# Editing an antibody Fv against ribosomal protein bL25

The starting design is an antibody Fv that sits across the strands of a bacterial L25 domain-containing protein, large ribosomal subunit protein bL25.

Target: MAIELVAEPRAELGKEQAKKLRADNRLPGNVYGPGLPESRAISFNLHETEKTIKDHGRDAEYELVLEGQKYPVRIQDIELEPIYKDFLHIDLLVKGNG

Starting design: VH: QVQLVQSGAEVKKPGSSVKVSCKASGGSISKGPVSWVRQAPGQGLEWMGWIYASDGDTNYAQKFQGRVIITADESSNTAYMELNSLKSEDTAVYYCAKDGPYQYWVYVYVTTIALAIWGQGTMVTVSS VL: DIVLTQTPLSLPVSLGDQASISCRSSQSLLASNGKNRLHWYLQKPGQSPKLLIYKATNRYSGVPDRFSGSGSGTDFTLKISRVEAEDLGVYFCSQTDPGGRSTFGAGTKLELK

Structure prediction before any mutation:
């Protein structure tokens, strides 16, 4: 069974907006890959997403839920705050290039 | 720590194929992707593609699309790169490489962007 | 594909010199998180490449602090504060795009005058 990562699209970009998102318990991220024309800006529930990824690790089978669609994804990168290791940003890559 | 050991040098004729192996020890081939990079004599590095062994997902550089096949066998902890329709310009050292741990805790194995662990290289010579 | 242009292609130095190597990208490498997926490798003669710097500025484990990376967007620099004999070889920059695909620069050969 795939582990769901539930996201919302976000229109507001940039470092200042990312800080506001995190202050509001949202984790900014991006997704790219088959079925997407280019990188999509998204956000997740910050604490829930941190717990899920810490519990299951990078290589678990993840599924992105976005706008009612499900995409099999892998975690490509996670940006961490250098001292406290809080998640600052997450990059996902949609599987299926094979 | 993960180590990657590759198969030995090969001499091939034009039009044939080569299959290079890359065996991991000290860690699982299934943790992150295995990448393949080649280097012609006196030349630079050229990324060929990668595979995630756990589900067989691959990504190939456009230049090699249709000629390269990257596979993996989890039971033997080994990845393979096969290059078909060999030409003299395919003469090169072929490397396998993996990302490495950049930070300590559980998801630290997350980063597929820099190649920290490299095999010793396999010379493939294509000549008549 | 994203093209990385390294300059110079050959950099003659004396031991103890400061060295500076440039990598210019055909497209911005700045991700939405403010980080750049630009990496530096050293290849000594007869050896496999070794990772020096990842994400433009981070030294990999075991890399001496005389190596530093800087830059953002399209222009990146690797600096060596005091070149030692073990630093000689070919330096490559590399990038990884959002789709997980990589390209390398052509290399800069650091060699003795």
């Amino acid at each position: 069974m795939a582990i769901e990562l539930v996201a919302e699209p976000r229109a507001e970009l940039g470092k200042e907006q990312a800080k506001k998102l995190r202050a509001d318990n949202r984790l900014p991220g991006n997704v790219y890959g088959p079925g997407l024309p280019e990188s999509r800006a998204i956000s997740f529930n910050l604490h829930e997403t941190e717990k899920t990824i810490k519990d299951h690790g990078r290589d678990a089978e993840y599924e992105l839920v976005l706008e009612g669609q499900k995409y099999p994804v892998r975690i490509q990168d996670i940006e961490l705050e250098p001292i406290y290791k809080d998640f600052l940003h997450i990059d996902l890559l949609v599987k299926g290039n094979g | 720590q993960v180590q990657l050991v590759q198969s030995g040098a090969e001499v091939k004729k034009p039009g044939s194929s080569v299959k290079v192996s890359c065996k991991a020890s000290g860690g699982s081939i299934s943790k992150g992707p295995v990448s393949w990079v080649r280097q012609a004599p006196g030349q630079g590095l050229e990324w060929m593609g990668w595979i995630y062994a756990s589900d067989g997902d691959t990504n190939y550089a456009q230049k090699f699309q249709g000629r390269v096949i990257i596979t993996a066998d989890e039971s033997s902890n080994t990845a393979y790169m096969e290059l078909n329709s060999l030409k003299s310009e395919d003469t090169a050292v072929y490397y396998c490489a993996k990302d490495g741990p950049y930070q300590y805790w559980v998801y630290v194995y997350v980063t597929t962007i820099a190649l920290a662990i490299w095999g010793q290289g396999t010379m493939v010579t294509v000549s008549s | 594909d994203i093209v990385l242009t390294q300059t110079p292609l050959s950099l003659p130095v004396s031991l103890g010199d400061q060295a500076s190597i440039s990598c210019r990208s055909s497209q911005s490498l700045l991700a939405s998180n403010g980080k750049n997926r630009l990496h530096w490798y050293l290849q000594k003669p007869g050896q496999s490449p070794k990772l020096l710097i990842y994400k433009a500025t981070n030294r990999y484990s075991g890399v001496p602090d005389r190596f530093s990376g800087s830059g953002s967007g399209t222009d990146f620099t690797l600096k060596i504060s005091r070149v030692e004999a073990e630093d000689l070889g070919v330096y490559f920059c590399s990038q990884t795009d959002p789709g997980g695909r990589s390209t390398f620069g052509a290399g800069t050969k650091l060699e003795l005058k």

Numbering is sequential along each chain rather than by an antibody scheme. In CDR-H2, VH W50 rests on target L93 and VH Y52 on target R74. VH D55 and D57 both form salt bridges with that arginine, and VH D55 also reaches target K95. In CDR-H3, VH D99 pairs with target R58, and VH V110 meets target I78.

VL K35, R37 and K55 face an acidic patch made of target D77, E79 and D91. VL S32 and N33 lie by target N30 and H89, and VL P98 leans on target Y32.

All structures and effects here are computed rather than measured, with each outcome reflecting a prediction of the interface.

## Step 1: VH I to K at position 113, VL R to I at position 101

VH I113 grazes target D77, and VL R101 has no consistent contact. Predicted affinity decreases. VH K113 lies against target D77 and hydrogen-bonds to the target Q76 backbone, but the pose shifts and VL R37 loses its salt bridge to target D91. The rearrangement probably costs more than the lysine gains.

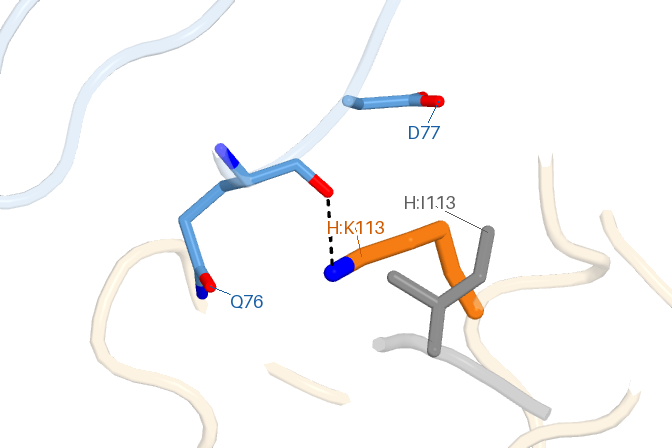
VH I to K at position 113, with the old side chain gray, the new one orange, and target Q76 and D77 blue. Only one of the repeated predictions is pictured each time, with dashes for its possible hydrogen bonds; the text follows the consensus of the predictions, so the two can differ.

## Step 2: VH D to E at position 55, VH Y to N at position 109

VH D55 bridges target R74 and K95, while VH Y109 brushes target R58. The modelled interaction gets much weaker, and no reliable pose emerges. The longer acid may fit poorly, or the aromatic ring may be missed.

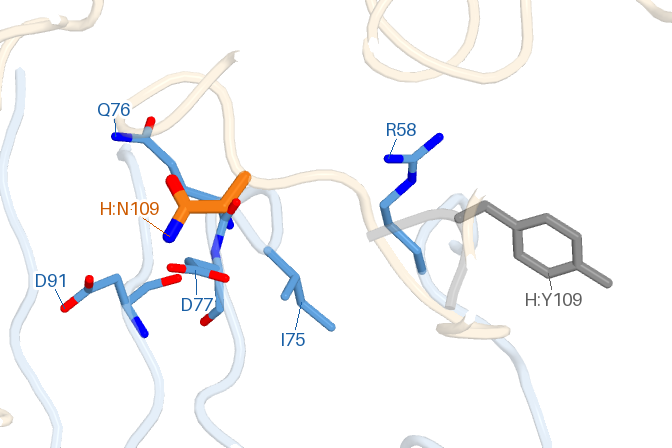
VH Y to N at position 109, overlaid on the earlier pose, with target R58, Q76 and D77.

## Step 3: VH T to S at position 111, VL G to D at position 100

VH T111 lightly contacts target R58, Q76 and D77, and VL G100 just reaches target Q76. Predicted affinity decreases sharply, leaving the pose uncertain. Such faint contacts do not explain the loss, though replacing glycine could strain CDR-L3.

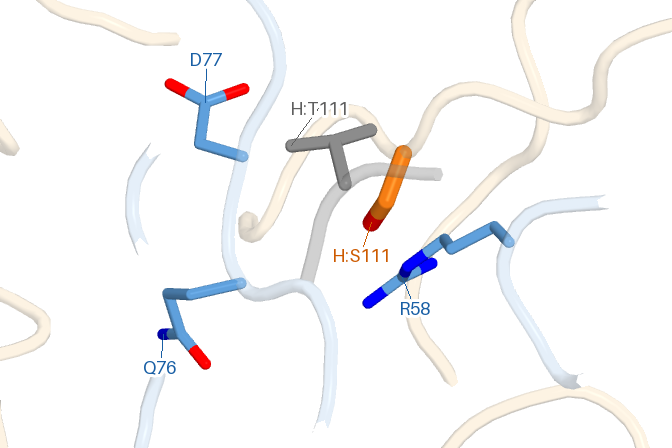
VH T to S at position 111, with target R58, Q76 and D77.

## Step 4: VH K to E at position 31, VH Y to Q at position 52

VH K31 skims target R58 and D59, and VH Y52 lies against target R74. The modelled interaction weakens. VH E31 remains peripheral, while VH Q52 trades packing for a hydrogen bond to target R74. That arginine may prefer a broad aromatic face.

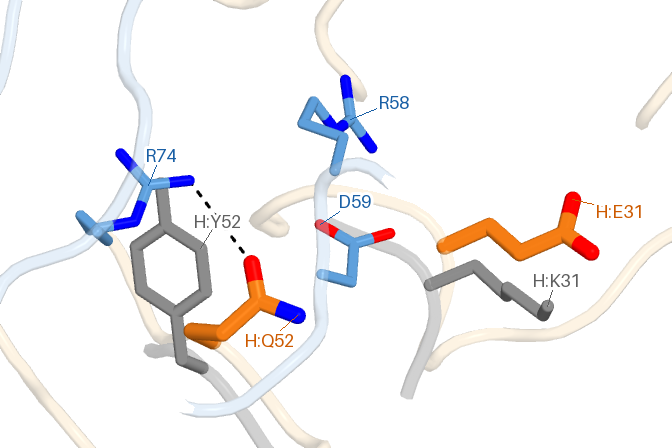
VH Y to Q at position 52 and K to E at position 31, with target R58, D59 and R74.

## Step 5: VH Y to P at position 52, VH D to Y at position 55

Both original residues hold target R74, and VH D55 also pairs with target K95. There is a large decrease in predicted affinity, with no dependable pose. Removing both packing and charge around the arginine is a likely cause, and proline may distort the loop.

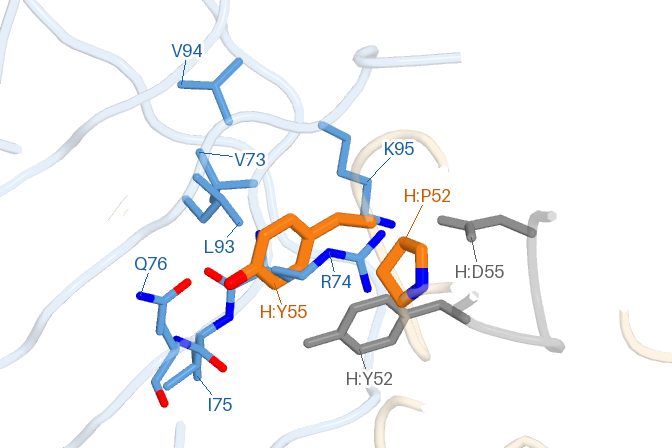
VH D to Y at position 55 and Y to P at position 52, overlaid on the earlier pose, with target R74, L93 and K95.

## Step 6: VH Y to K at position 107, VL N to S at position 33

VH Y107 has no lasting contact, and VL N33 rests on target H89. Predicted affinity increases greatly, and this variant replaces the start as the working design.

VH K107 hydrogen-bonds to the target D55 backbone, lies against target G57 and pairs backbone to backbone with target R58. Lysine plausibly suits this helix end, where exposed carbonyls welcome a positive charge. Nearby, VH Y109 settles against target R58 and D59. VL S33 keeps the contact with target H89 and adds a hydrogen bond from its own backbone, so either edit could contribute. The gain comes although VL S32 loses its hydrogen bond to target N30 and VL K35 its salt bridge to target E79.

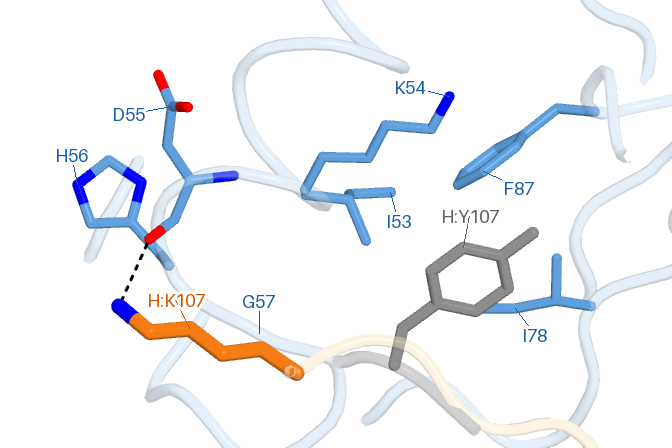
VH Y to K at position 107, with target K54, D55, H56 and G57.

## Step 7: VH K to M at position 31, VL K to L at position 55

VH K31 only grazes target D59, whereas VL K55 forms salt bridges with target D77 and E79. The modelled interaction becomes far weaker, and the Fv cannot be placed reliably. Lost charge pairing at the acidic patch seems the likelier cause.

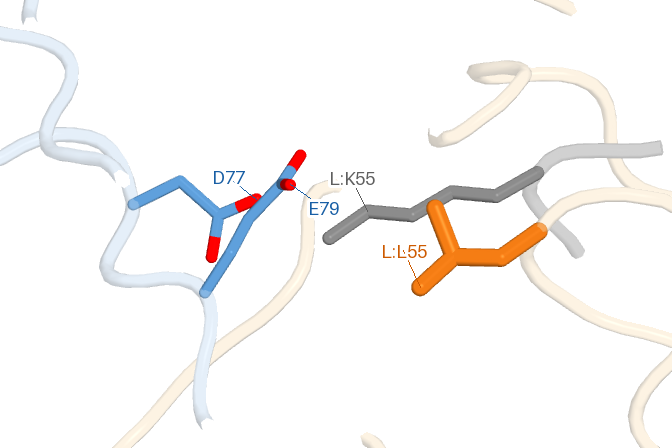
VL K to L at position 55, with target D77 and E79.

## Step 8: VH Q to Y at position 103, VL S to N at position 32

VH Q103 hydrogen-bonds to target K85, while VL S32 touches target N30 and hydrogen-bonds to target H89. The modelled interaction gets stronger, and both edits join the working design.

VH Y103 lies against target L80 and K85, whose aliphatic carbons probably suit its ring. VL N32 hydrogen-bonds to target N30, perhaps helped by its longer reach, and the VL P98 backbone gains a bond to target Q76. Meanwhile VH V108 and V110 leave target F87 and I78, respectively, and VL K55 loses its bridge to target E79. Neither edit can be credited alone.

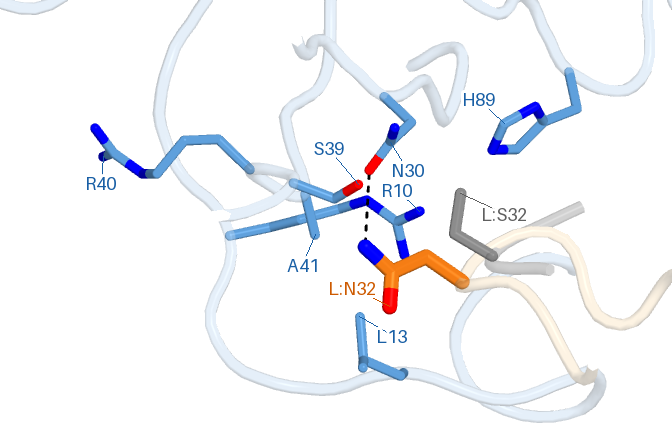
VL S to N at position 32, with target N30, S39 and H89.

## Step 9: VL P to Q at position 98, VL G to P at position 99

VL P98 contacts target Y32 and Q76, and VL G99 skims those residues and target L93. Predicted affinity decreases. VL Q98 preserves the proline's contacts, VL P99 meets target Y32, and VL K55 regains target E79. The contacts do not explain the loss, which may reflect loop strain.

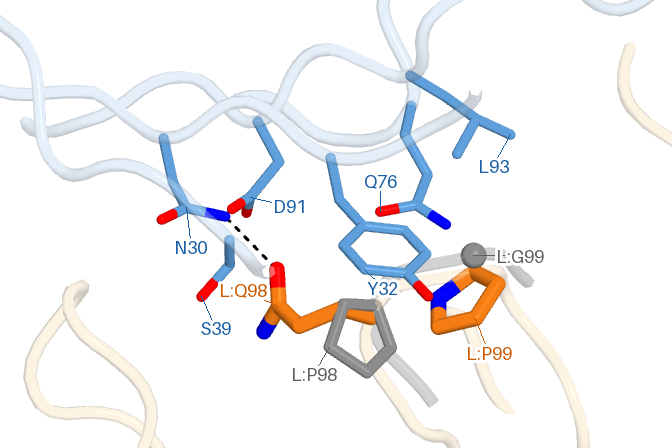
VL P to Q at position 98 and G to P at position 99, with target Y32, Q76 and L93.

## Step 10: VH I to T at position 113, VL N to G at position 32

VH I113 now rests on target D77, and VL N32 hydrogen-bonds to target N30. The result is a weaker modelled interaction. VH T113 keeps its contact, but VL G32 hardly reaches the target, and VL R37 and P98 lose their bonds to target Q76. New salt bridges to target D77 and E79 apparently cannot offset the missing hydrogen bonds.

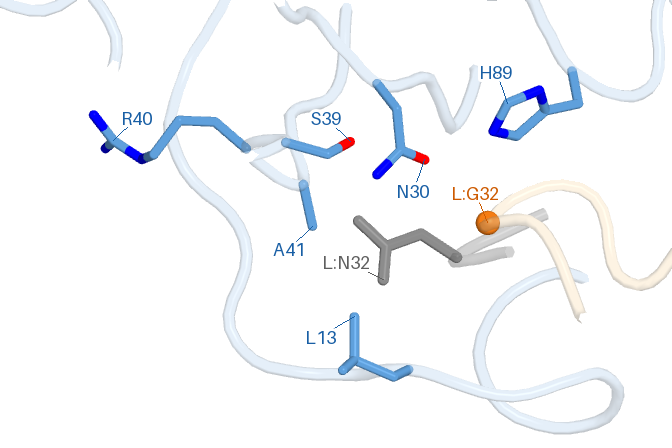
VL N to G at position 32, with target N30 and H89.

## Step 11: VH V to Y at position 110, VL K to Y at position 35

VH V110 sits against target L80, and VL K35 against target E79. Predicted affinity decreases steeply, with no trustworthy pose. Tyrosine may crowd the valine's site, or the acidic patch may miss the lysine's charge.

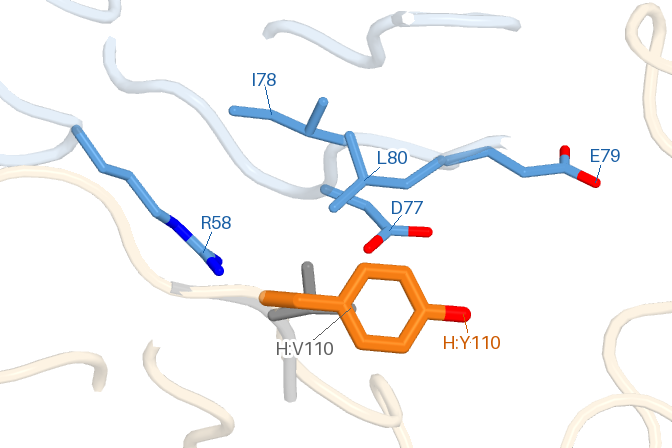
VH V to Y at position 110, with target I78, E79 and L80.

## Step 12: VH D to V at position 57, VL R to N at position 37

VH D57 pairs with target R74 and bonds to the target G96 backbone. VL R37 pairs with target D91 and bonds to target Q76. The modelled interaction weakens greatly, and its geometry is unresolved. Removing a salt-bridging charge from each chain is the probable reason.

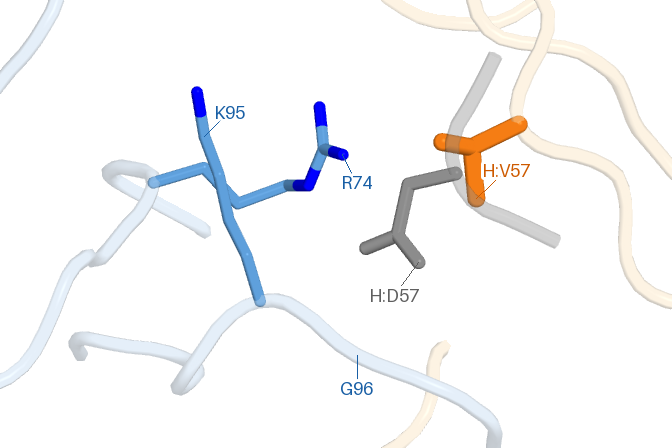
VH D to V at position 57, with target R74, K95 and G96.

## Step 13: VH W to V at position 50, VH I to R at position 113

VH W50 covers target L93, and VH I113 contacts target D77. A large decrease in predicted affinity follows. VH V50 makes no stable contact, although VH Y52 now reaches target L93 and Q76. VH R113 touches target D77 without a salt bridge, and VL R37 loses its bonds to target Q76 and D91. Valine seems too short, and a positive charge at VH 113 may disturb VL R37, as in step 1.

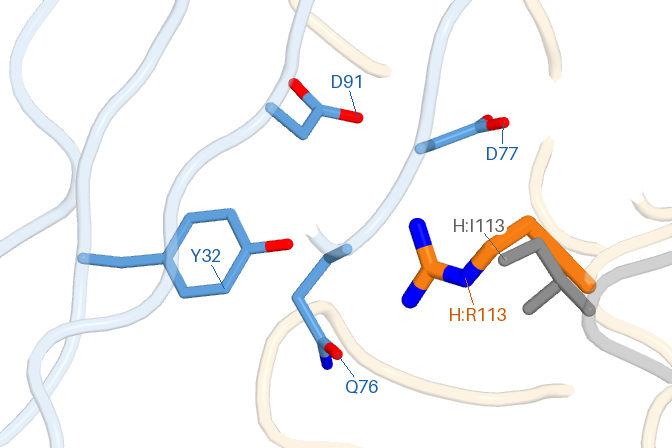
VH I to R at position 113, with target Q76, D77 and D91.

## Step 14: VH Y to I at position 52, VH Y to D at position 103

VH Y52 lies on target R74, and VH Y103 on target L80 and K85. The modelled interaction is much weaker, with no clear placement. Losing both rings probably costs packing that a possible charge pair with target K85 cannot replace.

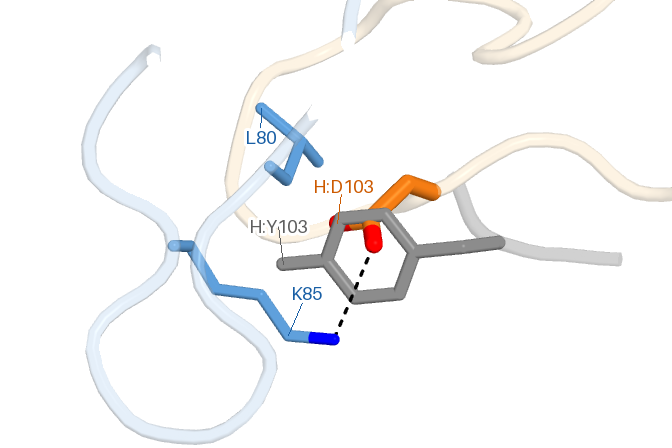
VH Y to D at position 103, with target L80 and K85.

## Step 15: VH K to R at position 107, VH Y to K at position 109

VH K107 and Y109 together grip the target from D55 through D59. Predicted affinity decreases greatly, and the pose is unreliable. Arginine may fit the helix end poorly, or VH K109 may be repelled by target R58.

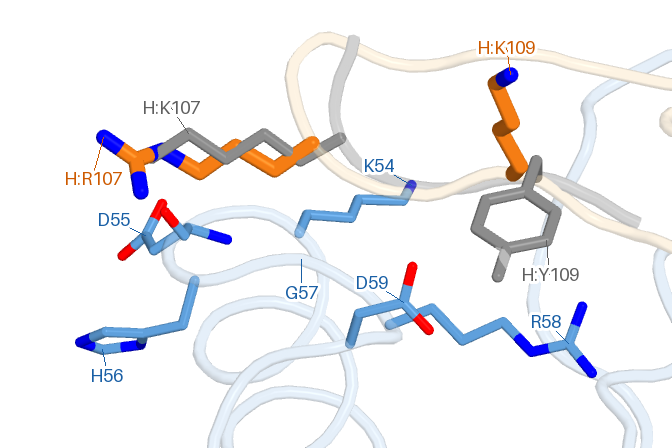
VH K to R at position 107 and Y to K at position 109, with target K54 through D59.

## Step 16: VH S to I at position 30, VL P to L at position 98

VH S30 makes no regular contact, while VL P98 engages target Y32 and Q76. The modelled interaction gets weaker. VH I30 stays unengaged, and VL L98 retains target Y32 but loses the backbone bond to target Q76. Together with step 9, this suggests that proline's rigidity helps shape the loop.

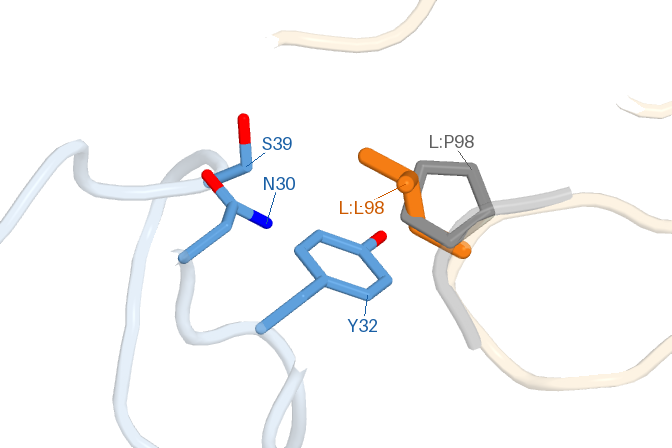
VL P to L at position 98, with target N30, Y32 and S39.

## Step 17: VH Y to L at position 52, VH I to F at position 113

VH Y52 leans on target R74, and VH I113 on target D77. Predicted affinity decreases sharply, leaving no credible pose. Leucine lacks the flat ring that seems to suit the arginine, and phenylalanine may be too bulky beside the aspartate.

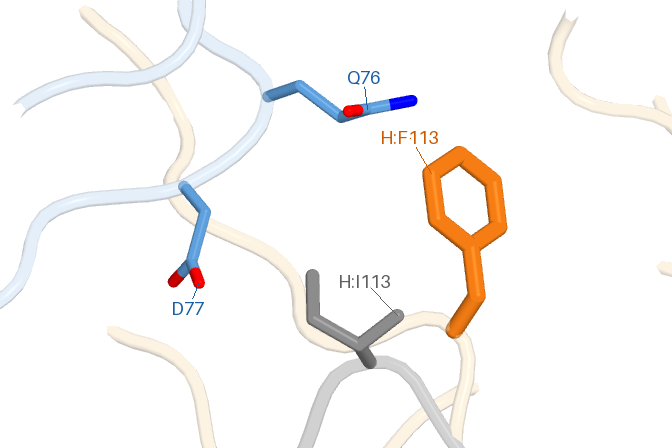
VH I to F at position 113, overlaid on the earlier pose, with target Q76 and D77.

## The resulting design and what the target wants

The best design is the one from step 8, with far higher predicted affinity than the start and a confidently modelled interface. It carries VH Q to Y at position 103, VH Y to K at position 107, VL S to N at position 32 and VL N to S at position 33.

Final design: VH: QVQLVQSGAEVKKPGSSVKVSCKASGGSISKGPVSWVRQAPGQGLEWMGWIYASDGDTNYAQKFQGRVIITADESSNTAYMELNSLKSEDTAVYYCAKDGPYYYWVKVYVTTIALAIWGQGTMVTVSS VL: DIVLTQTPLSLPVSLGDQASISCRSSQSLLANSGKNRLHWYLQKPGQSPKLLIYKATNRYSGVPDRFSGSGSGTDFTLKISRVEAEDLGVYFCSQTDPGGRSTFGAGTKLELK

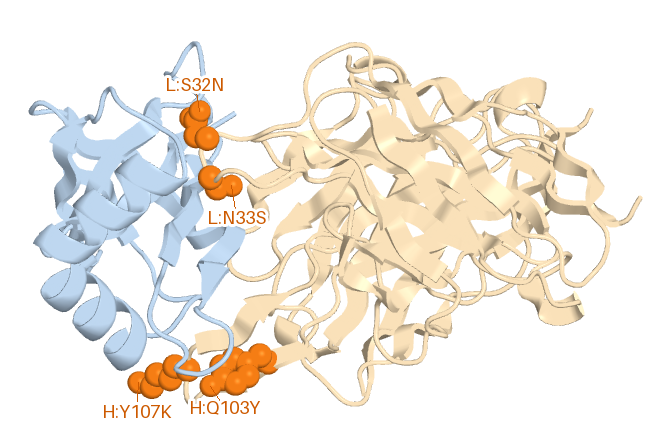
The whole final complex, with the target pale blue, the binder pale orange and the side chains that differ from the start as orange spheres.

Because the edits come in pairs, preferences at single positions are inferences. The predictions favor matched charges: aspartates at VH 55 and 57 for the basic patch at target R74 and K95, and basic residues at VL 35, 37 and 55 for target E79, D91 and D77.

For packing, they favor tryptophan at VH 50 over target L93, and tyrosines at VH 52, 103 and 109 against target R74, K85 and R58. Lysine at VH 107 suits the helix end. VL N32 and S33 offer small polar groups near target N30 and H89, and VL P98 gives target Y32 a rigid partner.

The predictions argue against neutralizing those charges, removing those aromatic rings, putting bulky residues at VH 110 or 113, adding positive charge at VH 113, or altering the proline and glycines of CDR-L3.